User: What surface of the bacillithiol system redox-active protein YtxJ, from Gracilibacillus, does this 68-residue minibinder cover?

Target: MEIKNIESIEDFQQIMEENNEFVLLKNSLTCPISTAANHEYESFSENSNIPLFRLNVQHARELSNYIEDMYQIKHESPQVIRVVDGKPAWDTSHSNITESNLENNCL

Starting binder: SFFSEEFYRQMKIHLEVHSEEIEEAVNNGDEEKLLKLFEMMADDFSKDEAEVFAEYFLERILEILRSR

Co-folded model of the target and the binder:
């Protein structure tokens, strides 16, 4: 499944309306752990049938804050959130973002 | 205020990884770059965590200035 990059609240609102479920990676451009997490996310995407999205926190501050406020999940980066029926179903962060954890909690 | 061990570990990683950029900016007197470096790193933390990170970032600057 292709990973789609997003930056705006408007795009994210449309994603929520169009998709009953999806996975979102809050990626960091400055955190060295984020390189590994992004690689794991890309590996996961090869076998995923669920829509996959990514934002870069440094370029999407308003969107990142909106997601934290709406889902009531403390902001971390890198951070992955699985969304089902408009609600967060699972999240993890930093070195816990692995292909294995994504497969076990998102498929 | 109380913050997790993970927060302090992530904060230390950021300061270590970007140490050369911070040192260069301090040595050049490049205040604009220091602010930009801080803002980009602080974006990885929650709002309350970013306030604490600001204190450690400032202390790192002071350490560089004292070692000159």
């Amino acid at each position: 499944m292709e990973i789609k990059n997003i930056e705006s609240i408007e795009d994210f609102q449309q994603i929520m309306e169009e998709n009953n479920e999806f996975v979102l990676l809050k990626n960091s451009l400055t955190c060295p752990i984020s390189t590994a997490a992004n690689h794991e996310y890309e590996s996961f995407s090869e076998n995923s049938n669920i829509p996959l999205f990514r934002l870069n926190v440094q370029h999407a501050r308003e969107l990142s804050n909106y997601i934290e406020d709406m889902y009531q999940i403390k902001h971390e980066s890198p951070q992955v959130i699985r969304v089902v029926d408009g609600k967060p179903a699972w999240d993890t962060s930093h070195s816990n973002i692995t292909e294995s954890n994504l497969e076990n909690n998102c498929l | 205020s109380f913050f997790s061990e993970e927060f302090y570990r992530q904060m230390k990683i950021h300061l270590e990884v970007h140490s050369e950029e911070i040192e260069e900016a301090v040595n050049n007197g490049d205040e604009e770059k220091l602010l930009k470096l801080f803002e980009m790193m602080a974006d990885d933390f929650s709002k309350d965590e970013a306030e604490v990170f600001a204190e450690y970032f400032l202390e790192r600057i002071l350490e560089i200035l004292r070692s000159r």

Expert: Mostly loops, with parts of the adjoining helices. Binder helix 1 covers target Thr30, Cys31, Pro32 and His94. Helix 2 meets target Ser28, Thr30, Gln58, Arg61, His75 and Ser77, while the following loop and helix 3 reach target Lys74. Nothing here is measured; all structures and binding effects are a model's predictions. Each mutant builds on the baseline, the best design so far, and is compared with it.

User: Summarise what M40N with S46G does to binding.

Expert: Predicted binding is about unaltered, so the baseline stays. In helix 2, Asn40 gives up methionine's packing against target Thr30 but adds hydrogen bonds to target Thr30 and Arg61. In the binder's loop, Gly46 loses contact with target Lys74. Gains and losses may cancel.

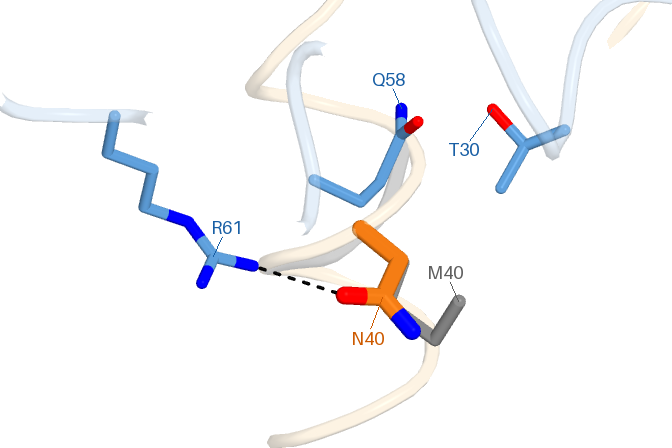
M40N, old side chain gray and new orange, with target Thr30, Gln58 and Arg61 in blue. These views use one predicted model apiece and draw its polar contacts as dashes; the text counts only contacts that most of the models share.

User: Give a verdict on M41I: tighter, looser or the same?

Expert: Looser, by prediction. Met41 in helix 2 only grazes target Thr30, yet the mutant cannot be placed reliably. Branching near the backbone may disturb the helix.

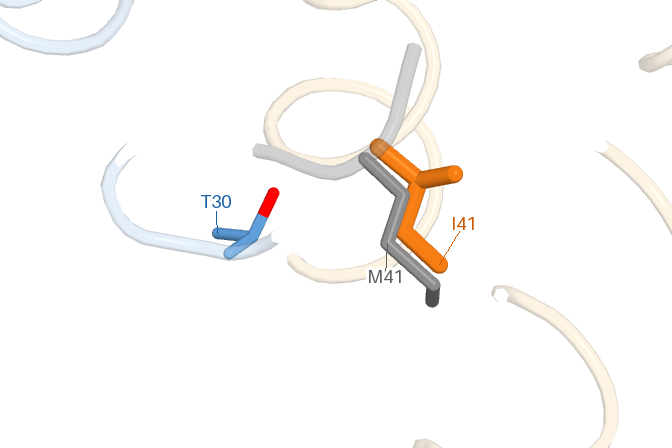
M41I beside target Thr30.

User: Up, down or flat after M41S with F45L?

Expert: Predicted binding is sharply down, with no dependable placement. Binder Met41 and loop residue Phe45 merely brush target Thr30 and His75, respectively, so one or both may instead support the binder's fold.

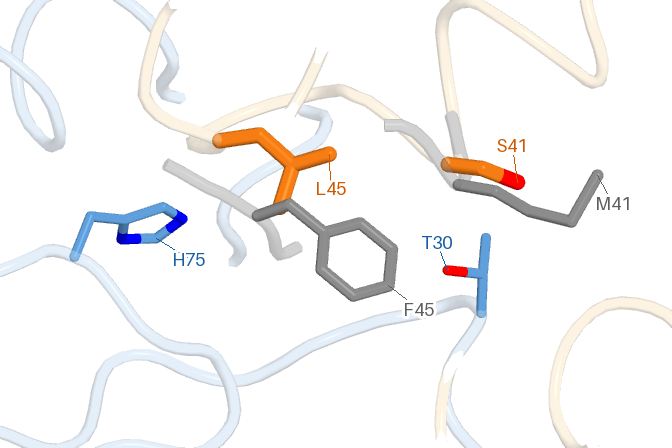
M41S and F45L overlaid on the earlier design's pose, with target Thr30 and His75.

User: I need a binder at least as good as the baseline. Does E6Y clear that bar?

Expert: No, it is predicted to fall far short. Glu6 in helix 1 rests against target His94 and hydrogen-bonds to it. With tyrosine, no convincing complex emerges, perhaps because the bulky ring cannot reproduce that polar fit.

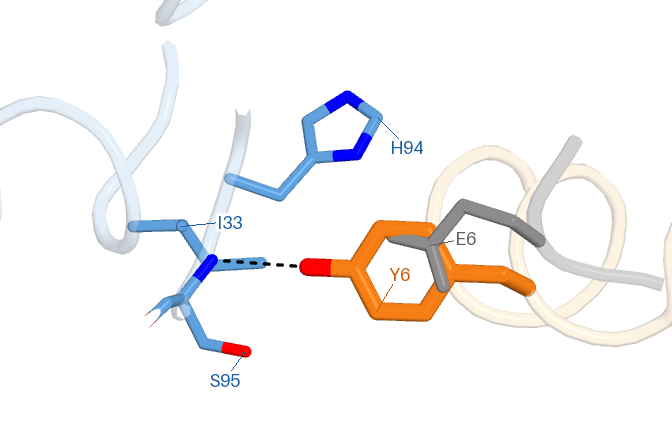
E6Y with target Ile33, His94 and Ser95.

User: Is D43A deleterious to binding?

Expert: No, it is predicted to be advantageous, and it joins the baseline. This helix 2 position trades a salt bridge with target Arg61 for packing against target Val57, keeping its contact with target Gln58 and backbone hydrogen bond to target His75. A small nonpolar group seems to suit this spot better than a charge.

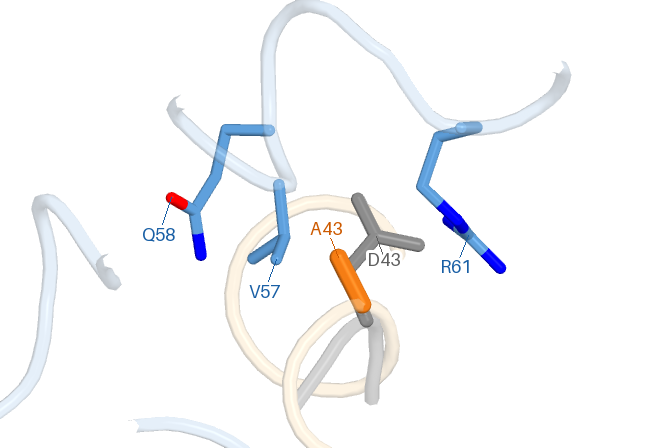
D43A with target Val57, Gln58 and Arg61.

User: Does E39I favour or disfavour binding?

Expert: Neither appreciably, in the model, so it is not kept. Glu39 in helix 2 makes a backbone hydrogen bond to target Arg61, whereas isoleucine has no lasting contact. That bond appears dispensable.

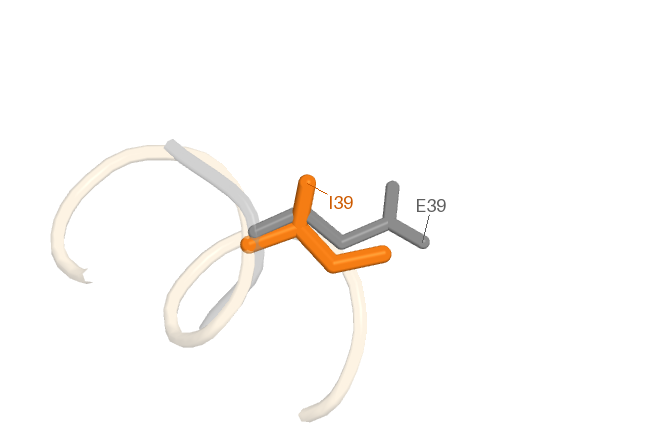
E39I, with no target residue near enough to draw.

User: Summarise the effect of I13L with A43L.

Expert: Reduced binding is predicted. Leu13 in helix 1 lies against target Pro32, as isoleucine does, while binder Leu43 exchanges target Val57 for Arg61. This pair alone cannot show which mutation is responsible.

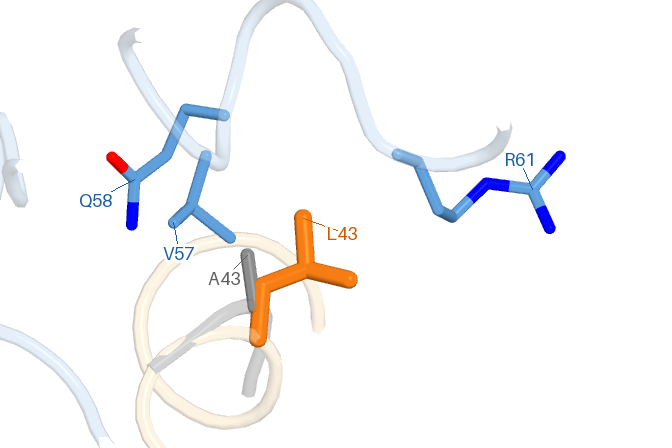
A43L with target Val57, Gln58 and Arg61.

User: Tighter, looser or the same with V17L?

Expert: Much looser, as modelled. This helix 1 position still touches target Pro32, but binder Glu6 and Gln10 lose interactions with target His94, and binder His18 loses its hydrogen bond to target Thr30. Binder Asp44 gains one to target Ser77. The longer side chain may push helix 1 out of place.

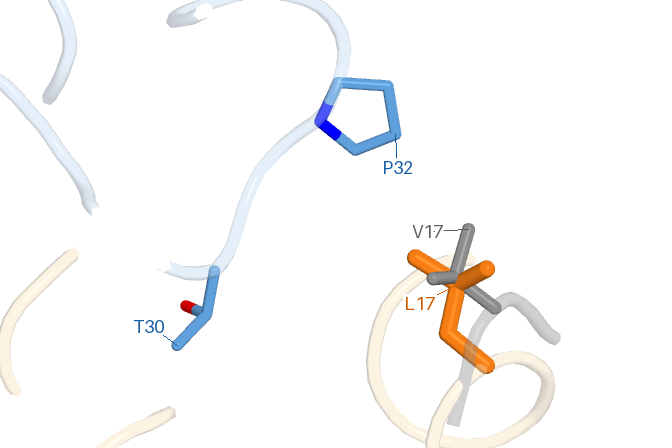
V17L with target Thr30 and Pro32.

User: Up, down or flat after A43L alone?

Expert: Far down, by prediction. Leucine again meets target Arg61 instead of Val57, and binder Met40 comes off target Thr30, suggesting crowding. The milder loss alongside I13L hints that the latter partly compensates.

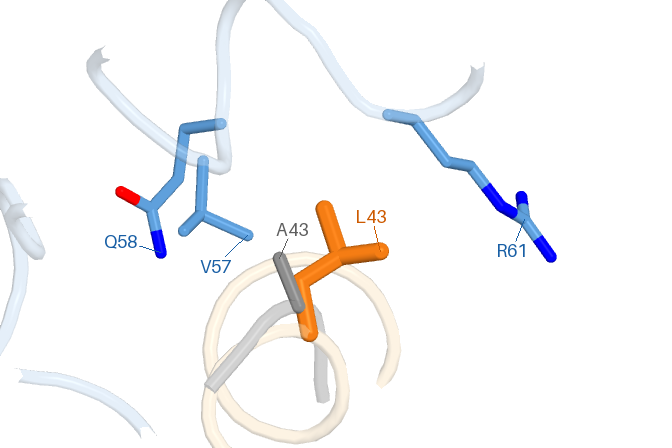
A43L beside target Val57, Gln58 and Arg61.

User: Does E6Y with M41L at least match the baseline?

Expert: No, its computed binding falls short. Binder Tyr6 touches target His94 without the hydrogen bond, Leu41 settles against target Thr30, and binder Lys47 reaches target Asn65 and Asp69. However, binder Gln10, His14 and Val17 lose their packing with target His94, Cys31 and Pro32, which may outweigh the gains.

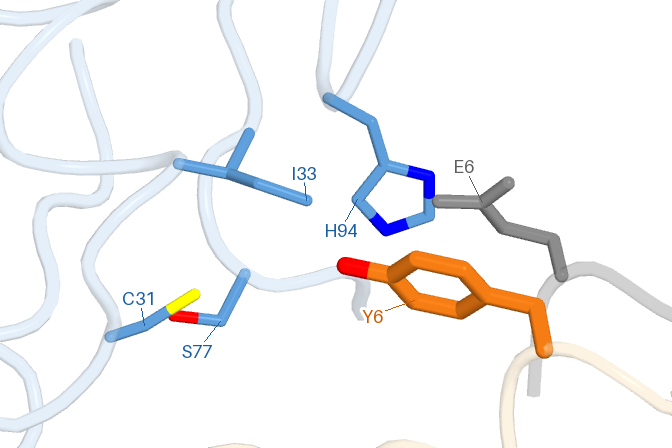
E6Y with target Cys31, Ile33, Ser77 and His94.

User: Is M40F with F45E deleterious?

Expert: Yes, according to the prediction. Binder Phe40 keeps methionine's contacts with target Thr30 and Gln58, Glu45 still only skims target His75, and helix 1 even gains interactions. The contacts do not explain the loss.

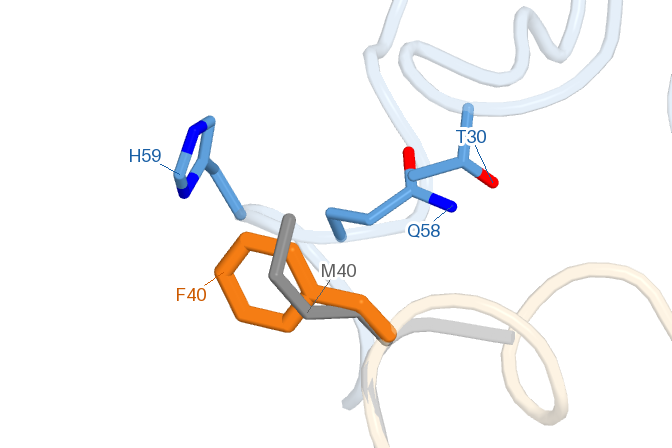
M40F with target Thr30, Gln58 and His59.

User: Does R9H with S46R favour or disfavour binding?

Expert: It disfavours modelled binding. In helix 1, His9 loses arginine's faint contact with target Ile33. Binder Arg46 adds packing with target His75 but brings a positive charge near target Lys74. Repulsion is plausible, though neither mutation is isolated.

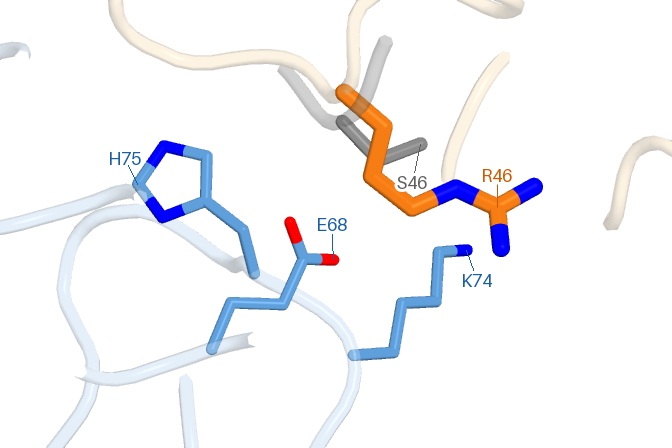
S46R with target Glu68, Lys74 and His75.

User: Summarise the consequence of H18N.

Expert: Reduced binding is expected. His18 in helix 1 hydrogen-bonds to the backbone of target Thr30, while asparagine, probably too short, holds no consistent contact. A new bond from binder Asp44 to target Ser77 apparently cannot compensate.

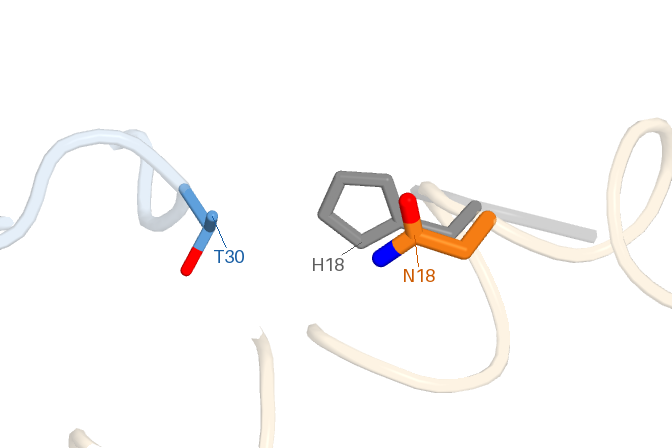
H18N beside target Thr30.

User: Give a verdict on H14I with V17A.

Expert: Much tighter, by prediction, and both mutations enter the baseline. These helix 1 positions still lie against target Cys31 and Pro32, respectively. Binder Gln10 shifts its packing from target His94 to Cys31 and Ile33, and hydrogen-bonds to the backbone of target Ser77. Nonpolar isoleucine and smaller alanine may seat the helix better, but their contributions cannot be separated.

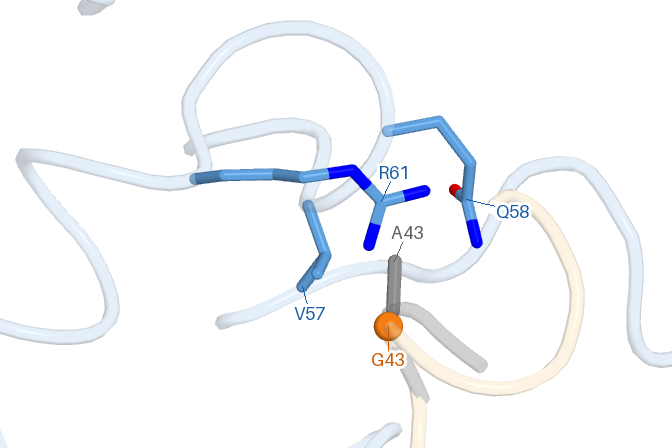
A43G with target Val57, Gln58 and Arg61.

User: That figure belongs to A43G, which comes before H14I with V17A. Against the baseline carrying only D43A, is A43G tighter, looser or the same?

Expert: Much looser, in the model, so it is not kept. Binder Gly43 retains the backbone hydrogen bond to target His75 but loses alanine's packing against target Val57 and Gln58. The methyl group seems to matter, and glycine may also destabilise helix 2. H14I with V17A then follows from that same baseline.

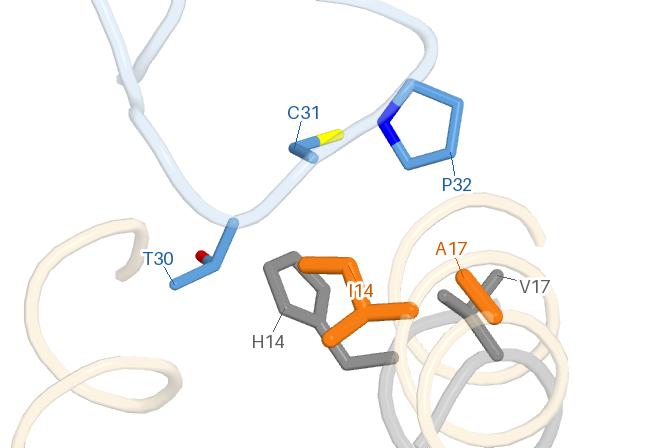
H14I and V17A with target Thr30, Cys31 and Pro32.

User: With D43A, H14I and V17A now in the baseline, does D44A clear the bar?

Expert: No, predicted binding falls far short. Asp44 in helix 2 hydrogen-bonds to target Ser28, Thr30 and Gln58, and pairs backbone to backbone with target Ser77. Alanine has no side-chain hydrogen-bonding groups, and the mutant finds no reliable placement, suggesting that aspartate is an anchor.

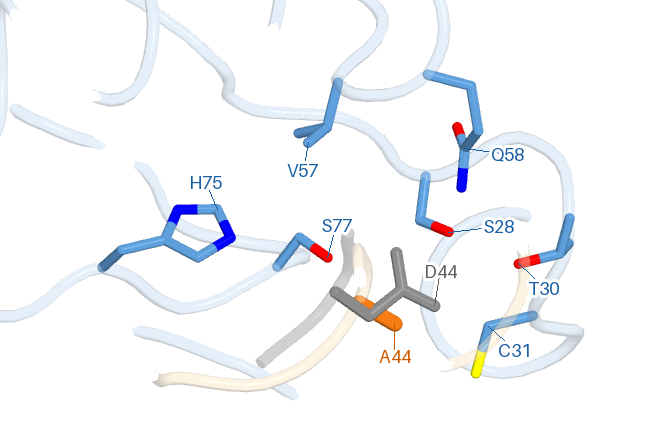
D44A with target Ser28, Thr30, Cys31, Val57, Gln58, His75 and Ser77.

User: Is E6N with M40H deleterious?

Expert: Yes, severely so in the prediction. In the baseline, binder Glu6 rests on target His94 and Met40 on target Thr30 and Gln58. The mutant's arrangement is too uncertain to assign contacts, and either mutation could be responsible.

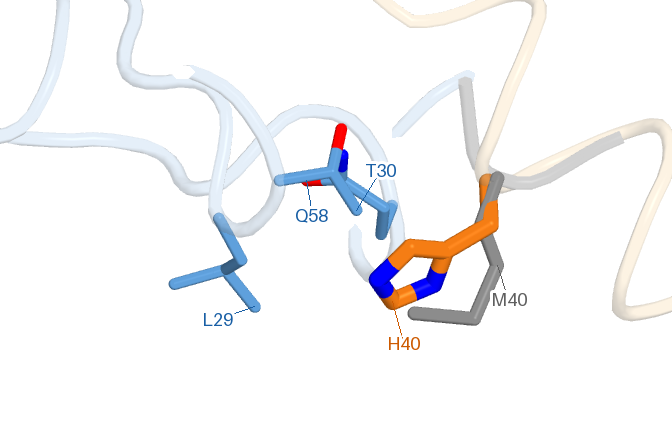
M40H with target Leu29, Thr30 and Gln58.

User: Which design is best overall?

Expert: The one carrying H14I, V17A and D43A. It is predicted to bind far better than the start, with a confidently modelled interface.

Final binder: SFFSEEFYRQMKIILEAHSEEIEEAVNNGDEEKLLKLFEMMAADFSKDEAEVFAEYFLERILEILRSR

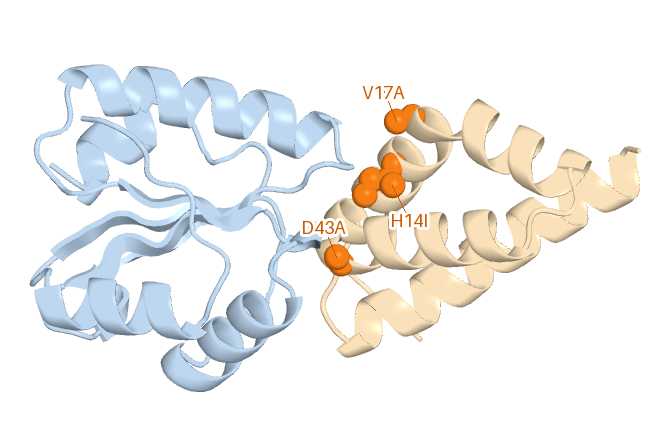
The final complex, target pale blue and binder pale orange, with side chains that differ from the start as orange spheres.

User: What does this target want from a binder?

Expert: On helix 2, the predictions favour Asp44 as a polar anchor among target Ser28, Thr30 and Gln58, with Met40 packed alongside. Binder position 43 does best small and nonpolar: alanine beats aspartate, leucine and glycine near target Val57.

On helix 1, they favour nonpolar Ile13 and the Ile14 and Ala17 pair over target Cys31, Pro32 and Ile33. Polar binder residues flank this patch: His18 bonds to target Thr30, Gln10 to target Ser77 and His94, and Glu6 rests on that histidine. At the edge, binder Ser46 and acidic Glu49 meet target Lys74.

In the binder, the predictions argue against leucine at 17 or 43, tyrosine at 6, shortening His18 or Asp44 and, less certainly, positive charge at 46. They also favour keeping Met41 and Phe45, since every mutant altering either fares worse despite their slight contact with the target.